Interviewer: What is the target?

Designer: A eukaryotic ABM domain-containing protein, possibly just one domain of it. The binder is a nanobody.

Interviewer: Here is the target sequence: MVYTLTVHLYANEDPESIPRIKAKLIEASRVYKQDKETVDWIVMQDVHDPRAFTIVERFEQESSQKYHLENPYWKTFDPYVVPLLGKPMDLRRHEELDISKEVKVPA

And the starting nanobody: EVQLVESGGGLVQAGGSLRLSCAASGSISSDNYRGWYRQAPGKQRVVVASITSEGSTVYSNSVKGRFTISRDNAKNTVYLQMNSLKPEDTAVYYCWLLTPERYWYWGQGTQVTVSS

Structure prediction before any mutation:
């Protein structure tokens, strides 16, 4: 099962935080999407609120996340991004639902 | 599973100093990212200082040169030495811990009040 993380980030009120977070996320996506067994590492900015960003991290399976956690890049990512946030990252972990099969929606 | 306890807050006159401590207990990875944020009444919270497990530090511009973050890994404790305090430093200060797996923990907060 593809194992997927969603991470929601919210920039603090410093006007430099938005462009710095955006640039760092673009760099991180290019680095992390190359990790072994990583399906994708998508970074996004909200279309209405420029302070709001979302990461979607997709791994081939739950155990595949270990290759992401072994990448030393986090040692530069977290200390750069966390001080720019107005609230803690909201990280949720998922198994992607298989839509290839027809199901009955209960009444 | 991780508990953080802050101490060292209080009332101090402008120009004074305080030292905050944050002890962590529970199942703690040795490779964790620690820091402090503060929230003043009616304001959004801001990270004031952070420190990696290797000792690399980051400070907000408003506290650079006045505050020093340090850690004692043997005691799982992080300190914030606050010097040359100003009334605008008045806030509730929260310590936090972030694991490599992105689990985020924080304490209950300690009040710092700087009078003019």
């Amino acid at each position: 099962m593809v194992y997927t993380l969603t991470v929601h980030l919210y920039a603090n009120e410093d006007p430099e935080s938005i462009p710095r977070i955006k640039a760092k996320l673009i760099e991180a996506s290019r680095v992390y999407k190359q990790d072994k067994e990583t399906v994708d590492w998508i970074v996004m900015q909200d279309v209405h609120d420029p302070r709001a960003f979302t990461i979607v991290e997709r791994f081939e399976q739950e155990s595949s996340q270990k290759y992401h956690l072994e990448n030393p890049y986090w040692k530069t990512f977290d200390p750069y991004v966390v001080p720019l946030l107005g609230k803690p990252m909201d990280l949720r972990r998922h198994e992607e639902l298989d839509i290839s099969k027809e199901v009955k929606v209960p009444a | 599973e991780v508990q953080l306890v802050e101490s060292g807050g209080g009332l101090v006159q402008a120009g004074g100093s305080l030292r905050l401590s944050c002890a962590a207990s529970g199942s703690i990875s040795s490779d964790n990212y620690r820091g402090w944020y503060r929230q003043a009444p009616g304001k959004q919270r801001v990270v004031v200082a952070s420190i990696t497990s290797e000792g690399s530090t980051v400070y907000s511009n408003s506290v650079k040169g006045r505050f020093t973050i340090s850690r004692d890994n043997a005691k799982n404790t992080v300190y914030l030495q606050m010097n040359s305090l100003k009334p605008e430093d008045t806030a509730v200060y929260y310590c936090w811990l972030l694991t490599p797996e992105r689990y985020w923990y924080w304490g209950q907060g300690t009040q710092v009040t700087v009078s003019s």

Where do they meet?

Designer: Around the target's helical W74, D78, P79, V82 and P83, the loop at P88, and strand residues L91 and R93. Numbering runs sequentially along each chain, without an antibody scheme. All structures and binding changes here are computed, and none is confirmed by measurement. Each round mutates the baseline, the best binder so far, which changes only when I say so.

Interviewer: Would Y33M in CDR1, T52I in CDR2 and Y103R in CDR3 help or hurt?

Designer: Hurt, by prediction. M33 and I52 keep their predecessors' contacts. But binder Y103 lay against target R93, and arginine puts a like charge there, so repulsion may contribute.

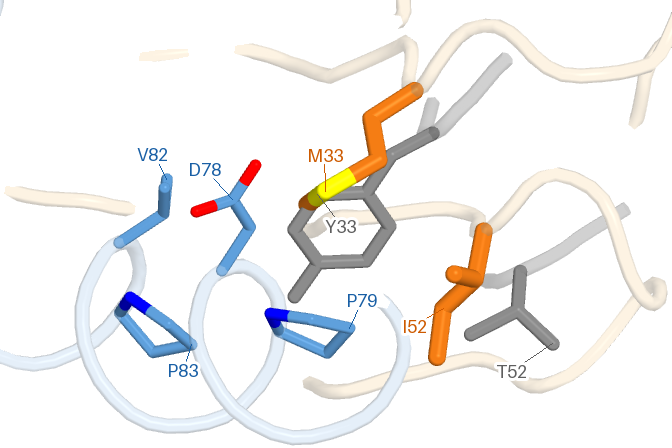
Y33M and T52I near target D78, P79 and V82, with old side chains gray, new ones orange and target residues blue. Dashes in these pictures mark polar contacts in a single prediction; the description keeps to bonds found in a majority of the models.

Interviewer: Rate Y33L with the CDR3 mutations E101Q and R102V.

Designer: Neutral, most likely. L33 keeps tyrosine's partners. V102 gives up a salt bridge to target D78, while Q101 retains its backbone hydrogen bond to target R93 and adds contact with L69. These may offset each other.

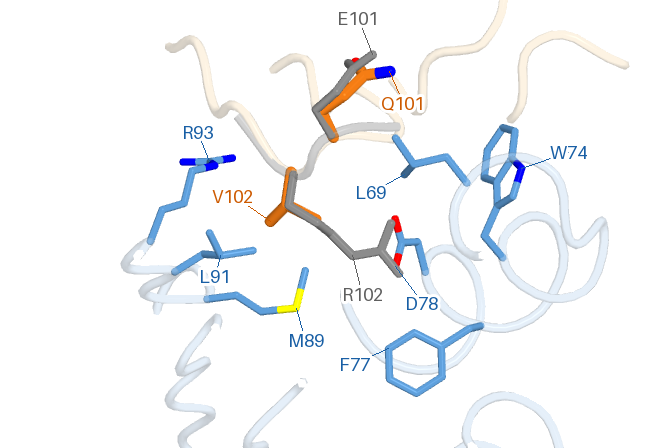
R102V and E101Q near target L69, D78, L91 and R93.

Interviewer: Would you expect Y33I alone to destabilise the complex?

Designer: Yes, that is the prediction. Tyrosine covered target D78, P79 and V82, which a shorter, branched side chain may do poorly. The mutant cannot be placed reliably, so that remains a guess.

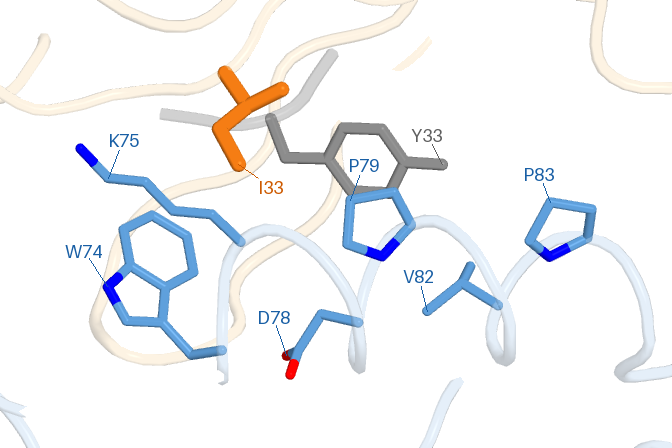
Y33I near target D78, P79 and V82.

Interviewer: What is the impact of E54L in CDR2 with Y103H and W104Y in CDR3?

Designer: Strongly negative, most likely. Binder E54 had no stable partner, Y103 touched target R93, and W104 rested on target V82 and P88. Smaller rings might weaken that packing, but the new arrangement is too uncertain to tell.

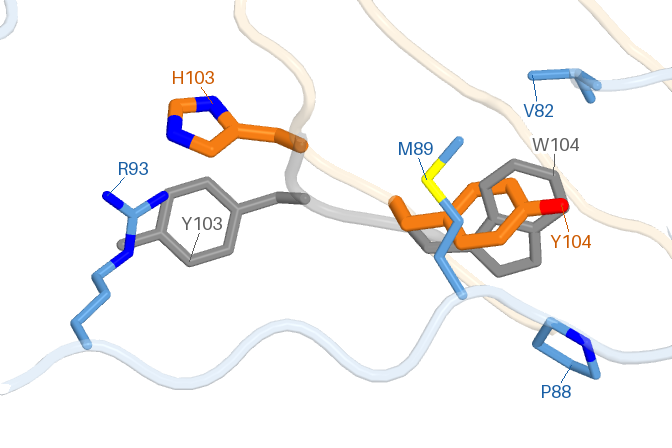
W104Y and Y103H near target V82, P88 and R93.

Interviewer: Describe the change in affinity from T52L, P100K and R102H.

Designer: Predicted affinity rises, and this becomes the baseline. Leucine extends position 52's reach from target P79 to W74 and K75. In CDR3, P100 only grazed target L69, whereas K100 lies against W74. H102 trades the salt bridge to target D78 for a hydrogen bond, and binder D31 gains a salt bridge to K75. Broader coverage around W74 may help, though no mutation is isolated.

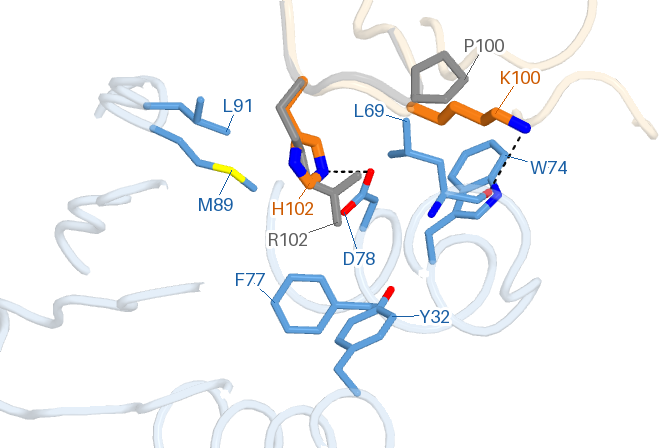
R102H and P100K near target W74, D78 and L91.

Interviewer: Do T99Y, E101S and W104L, all in CDR3, help or hurt?

Designer: Neither, really, in the prediction. The binder shifts. Position 99, previously unengaged, meets target W74. Residue 101 leaves target L69 and R93 to hydrogen-bond with D78, and 104 moves from V82 and P88 to M89. The framework gains bonds to target G86 and K87, but the K75 salt bridge goes, perhaps evening things out.

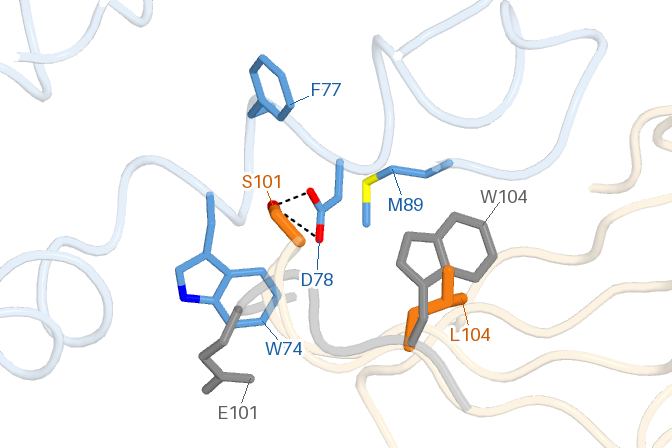
E101S and W104L near target D78 and M89, with the old binder laid onto the new pose.

Interviewer: Rate Y33I on the current baseline.

Designer: Very harmful, most likely. Isoleucine keeps target D78 and P79 but loses V82. Binder L52 also leaves W74 and K75, and D31 loses its salt bridge. In this setting, tyrosine seems to support its neighbours' contacts.

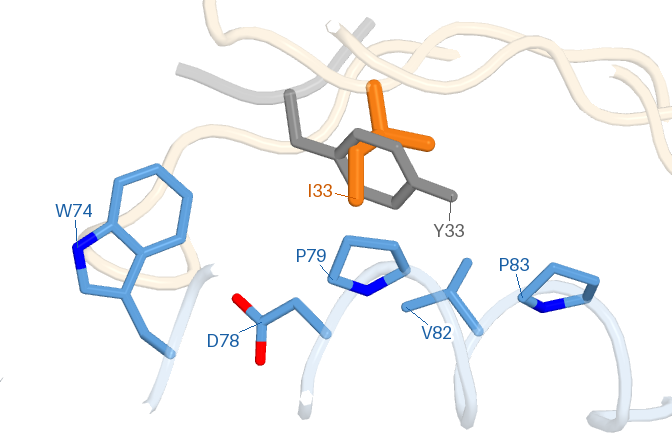
Y33I near target W74, D78, P79 and V82.

Interviewer: Should Y33H, L52I and CDR3's L98I destabilise the complex?

Designer: Yes, it is likely destabilised. H33 hydrogen-bonds to target D78 and touches W74, but gives up P79 and V82. I98 sits more firmly on V82, while I52 retains only P79, and the K75 salt bridge disappears. The lost packing may outweigh the gains.

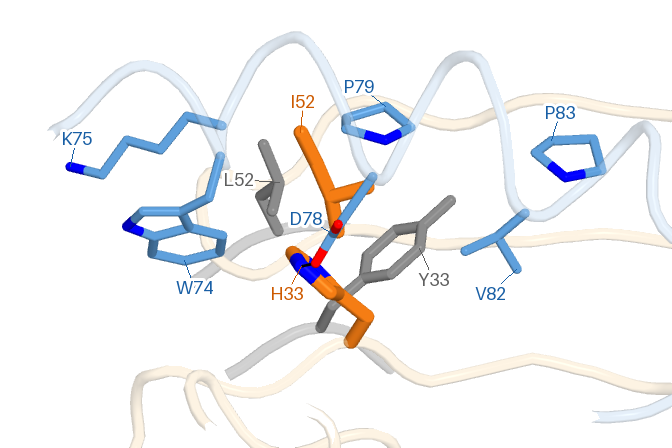
Y33H and L52I near target W74, K75, D78 and P79.

Interviewer: How would you describe the impact of Y33I and R34M in CDR1, with T99Y?

Designer: Positive, most likely, and all three carry forward. The binder shifts, with I33 keeping target D78 and V82 but leaving P79. Position 34 has no lasting contact either way, and Y99 gains target W74. In the framework, Y37 meets target P88, Q44 hydrogen-bonds to K87, and V47 pairs backbones with G86. Isoleucine fared badly alone, so it apparently depends on this context.

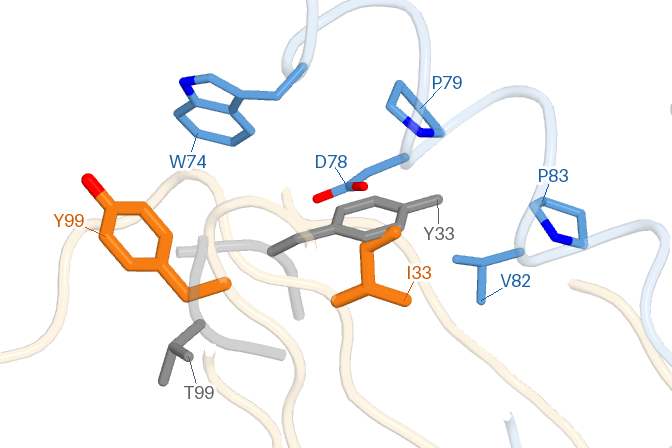
Y33I and T99Y near target W74, D78 and V82.

Interviewer: What happens to affinity with I33L, K100P and CDR2's T57A?

Designer: Predicted affinity falls. L33 swaps target V82 for P79, P100 loses target L69, and binder position 57 stays out of contact. The binder moves and sheds its new framework contacts with G86, K87 and P88, a plausible cost.

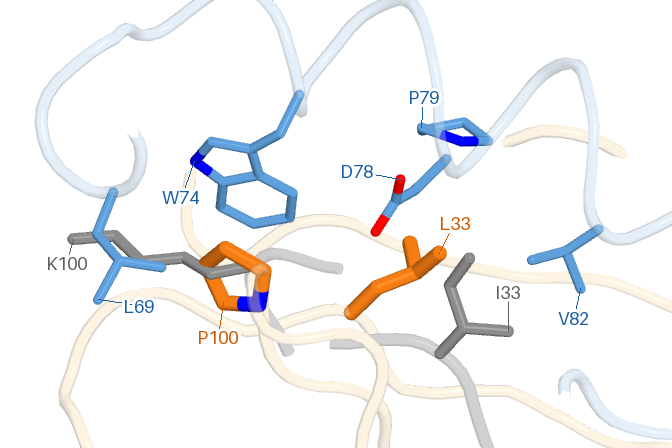
I33L and K100P near target L69, W74, P79 and V82.

Interviewer: Would D31R in CDR1, L98H and K100R help or hurt?

Designer: Neither, as modelled. R31 still touches target W74 and K75 but cannot form aspartate's salt bridge. H98 turns glancing contacts with target D78 and V82 into firmer ones, while R100 keeps W74 and loses L69. The trades seem to cancel.

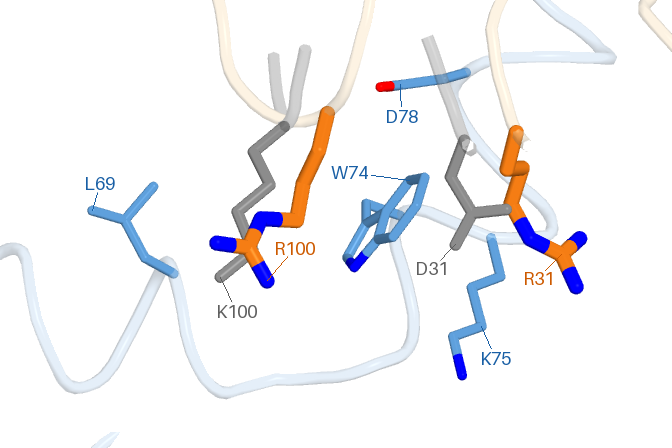
K100R and D31R near target L69, W74 and K75.

Interviewer: Rate I33F, K100P and E101D.

Designer: Very harmful, most likely. In this baseline, binder E101 hydrogen-bonds to target Y32 and H68 and lies against W74 and F77. The shorter aspartate touches only L69, which residue 100 loses on becoming proline. F33 adds target P79, but the binder shifts and framework contacts with K87 and P88 go. Reach at 101 may matter.

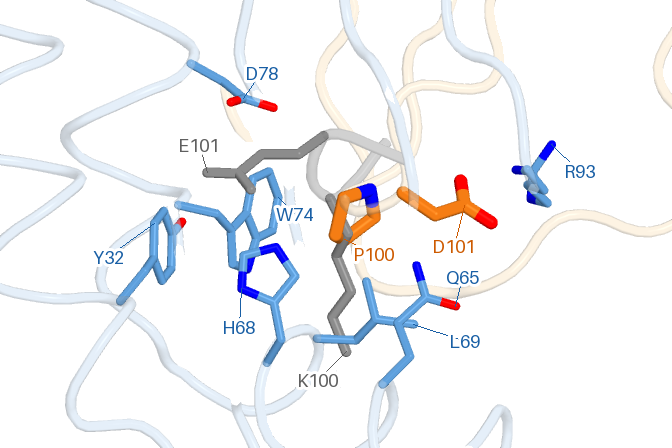
E101D and K100P near target Y32, H68, L69 and W74.

Interviewer: Do you expect I33E, L52A and K100H to destabilise the complex?

Designer: Yes, severely, by prediction. E33 abandons target D78 and V82 for P79, perhaps repelled by the aspartate. Little A52 no longer reaches P79, and the framework bonds to G86 and K87 break. H100's new hydrogen bonds to target H68 and D78 apparently cannot compensate.

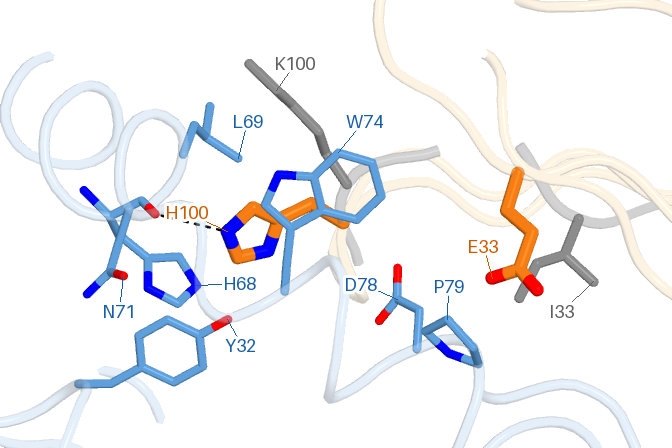
K100H and I33E near target H68, W74, D78 and P79.

Interviewer: And the impact of W104L alone?

Designer: Positive, most likely, so it joins the baseline. Both side chains touch target M89, and the binder actually loses the K75 salt bridge and H102's contact with target L91. Leucine may fit more comfortably beside methionine, but the contacts don't explain the gain.

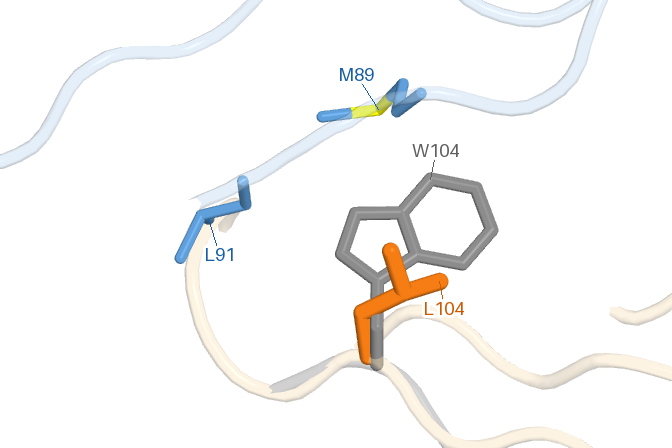
W104L near target M89 and L91.

Interviewer: Describe the affinity change from K100R alone.

Designer: Predicted affinity falls. Arginine keeps the charge and the contact with target W74, and even adds L69. Nothing in the contacts accounts for the drop.

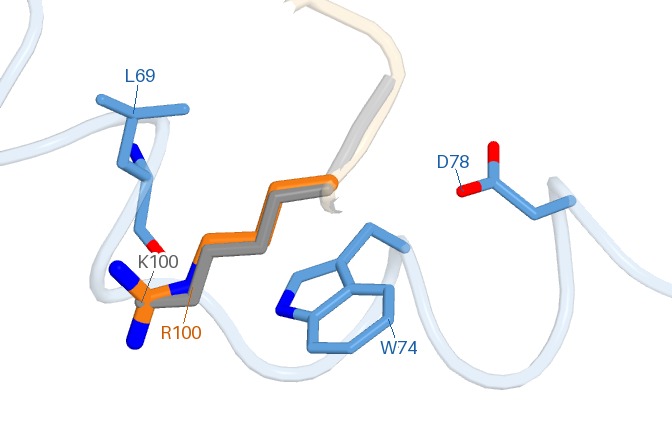
K100R near target L69, W74 and D78.

Interviewer: Does E101I help or hurt?

Designer: It is predicted to hurt. Isoleucine keeps target F77, adds M89 and removes a negative charge near target E57 and D78. But it loses W74 and cannot hydrogen-bond to Y32 and H68. In this pose, those interactions seem worth the repulsion.

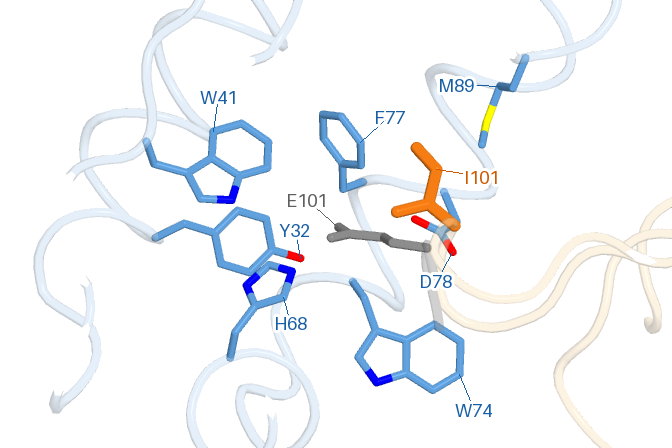
E101I near target Y32, H68, F77 and M89.

Interviewer: Rate S29F in CDR1 with T57A and V58A in CDR2.

Designer: Beneficial, most likely, and they are kept. Binder positions 29 and 57 have no consistent partner before or after, and the smaller A58 still touches target P83. The gains appear in CDR3, where K100 hydrogen-bonds to target L69 and D78, and H102 regains L91. The effect may be indirect, and no single mutation can take the credit.

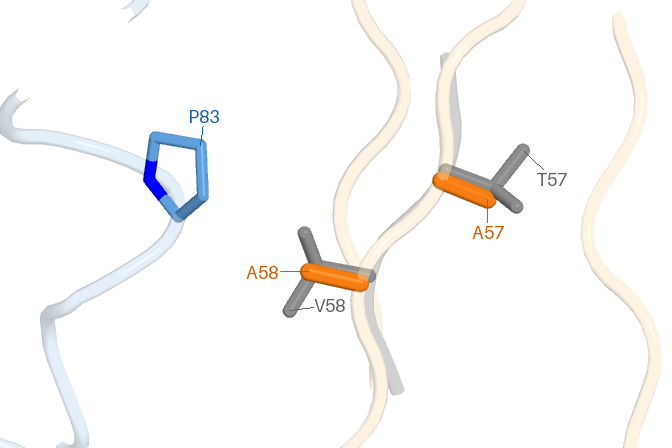
V58A and T57A near target P83.

Interviewer: Which design comes out best?

Designer: That last one, predicted to bind far better than the start, with a confidently modelled interface. Its sequence is: EVQLVESGGGLVQAGGSLRLSCAASGSIFSDNIMGWYRQAPGKQRVVVASILSEGSAAYSNSVKGRFTISRDNAKNTVYLQMNSLKPEDTAVYYCWLLYKEHYLYWGQGTQVTVSS

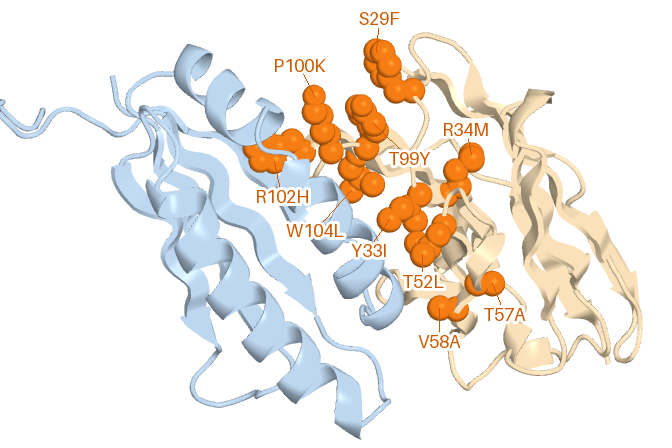
The final complex, with the target pale blue, the binder pale orange and side chains that differ from the start as orange spheres.

Interviewer: So what does this target want from a binder?

Designer: The predictions favor a CDR3 that combines packing with hydrogen bonds. Y99 and K100 lie against target W74, and E101's long polar side chain reaches target Y32 and H68. H102 bonds to target E57 and H68 while touching L69 and L91, and a leucine at 104 meets M89.

They also favor nonpolar cover along the helix, with binder I33 and W96 on target V82, and L52 on P79. Framework Y37, Q44 and V47 hold the target's loop from G86 to P88.

In the final setting, they argue against arginine at 100, isoleucine at 101 and a return to tryptophan at 104. Proline at 100, aspartate at 101, glutamate at 33 and alanine at 52 are suspect, though seen only in combinations. Avoid judging position 33 in isolation, since isoleucine there is favored only alongside R34M and T99Y.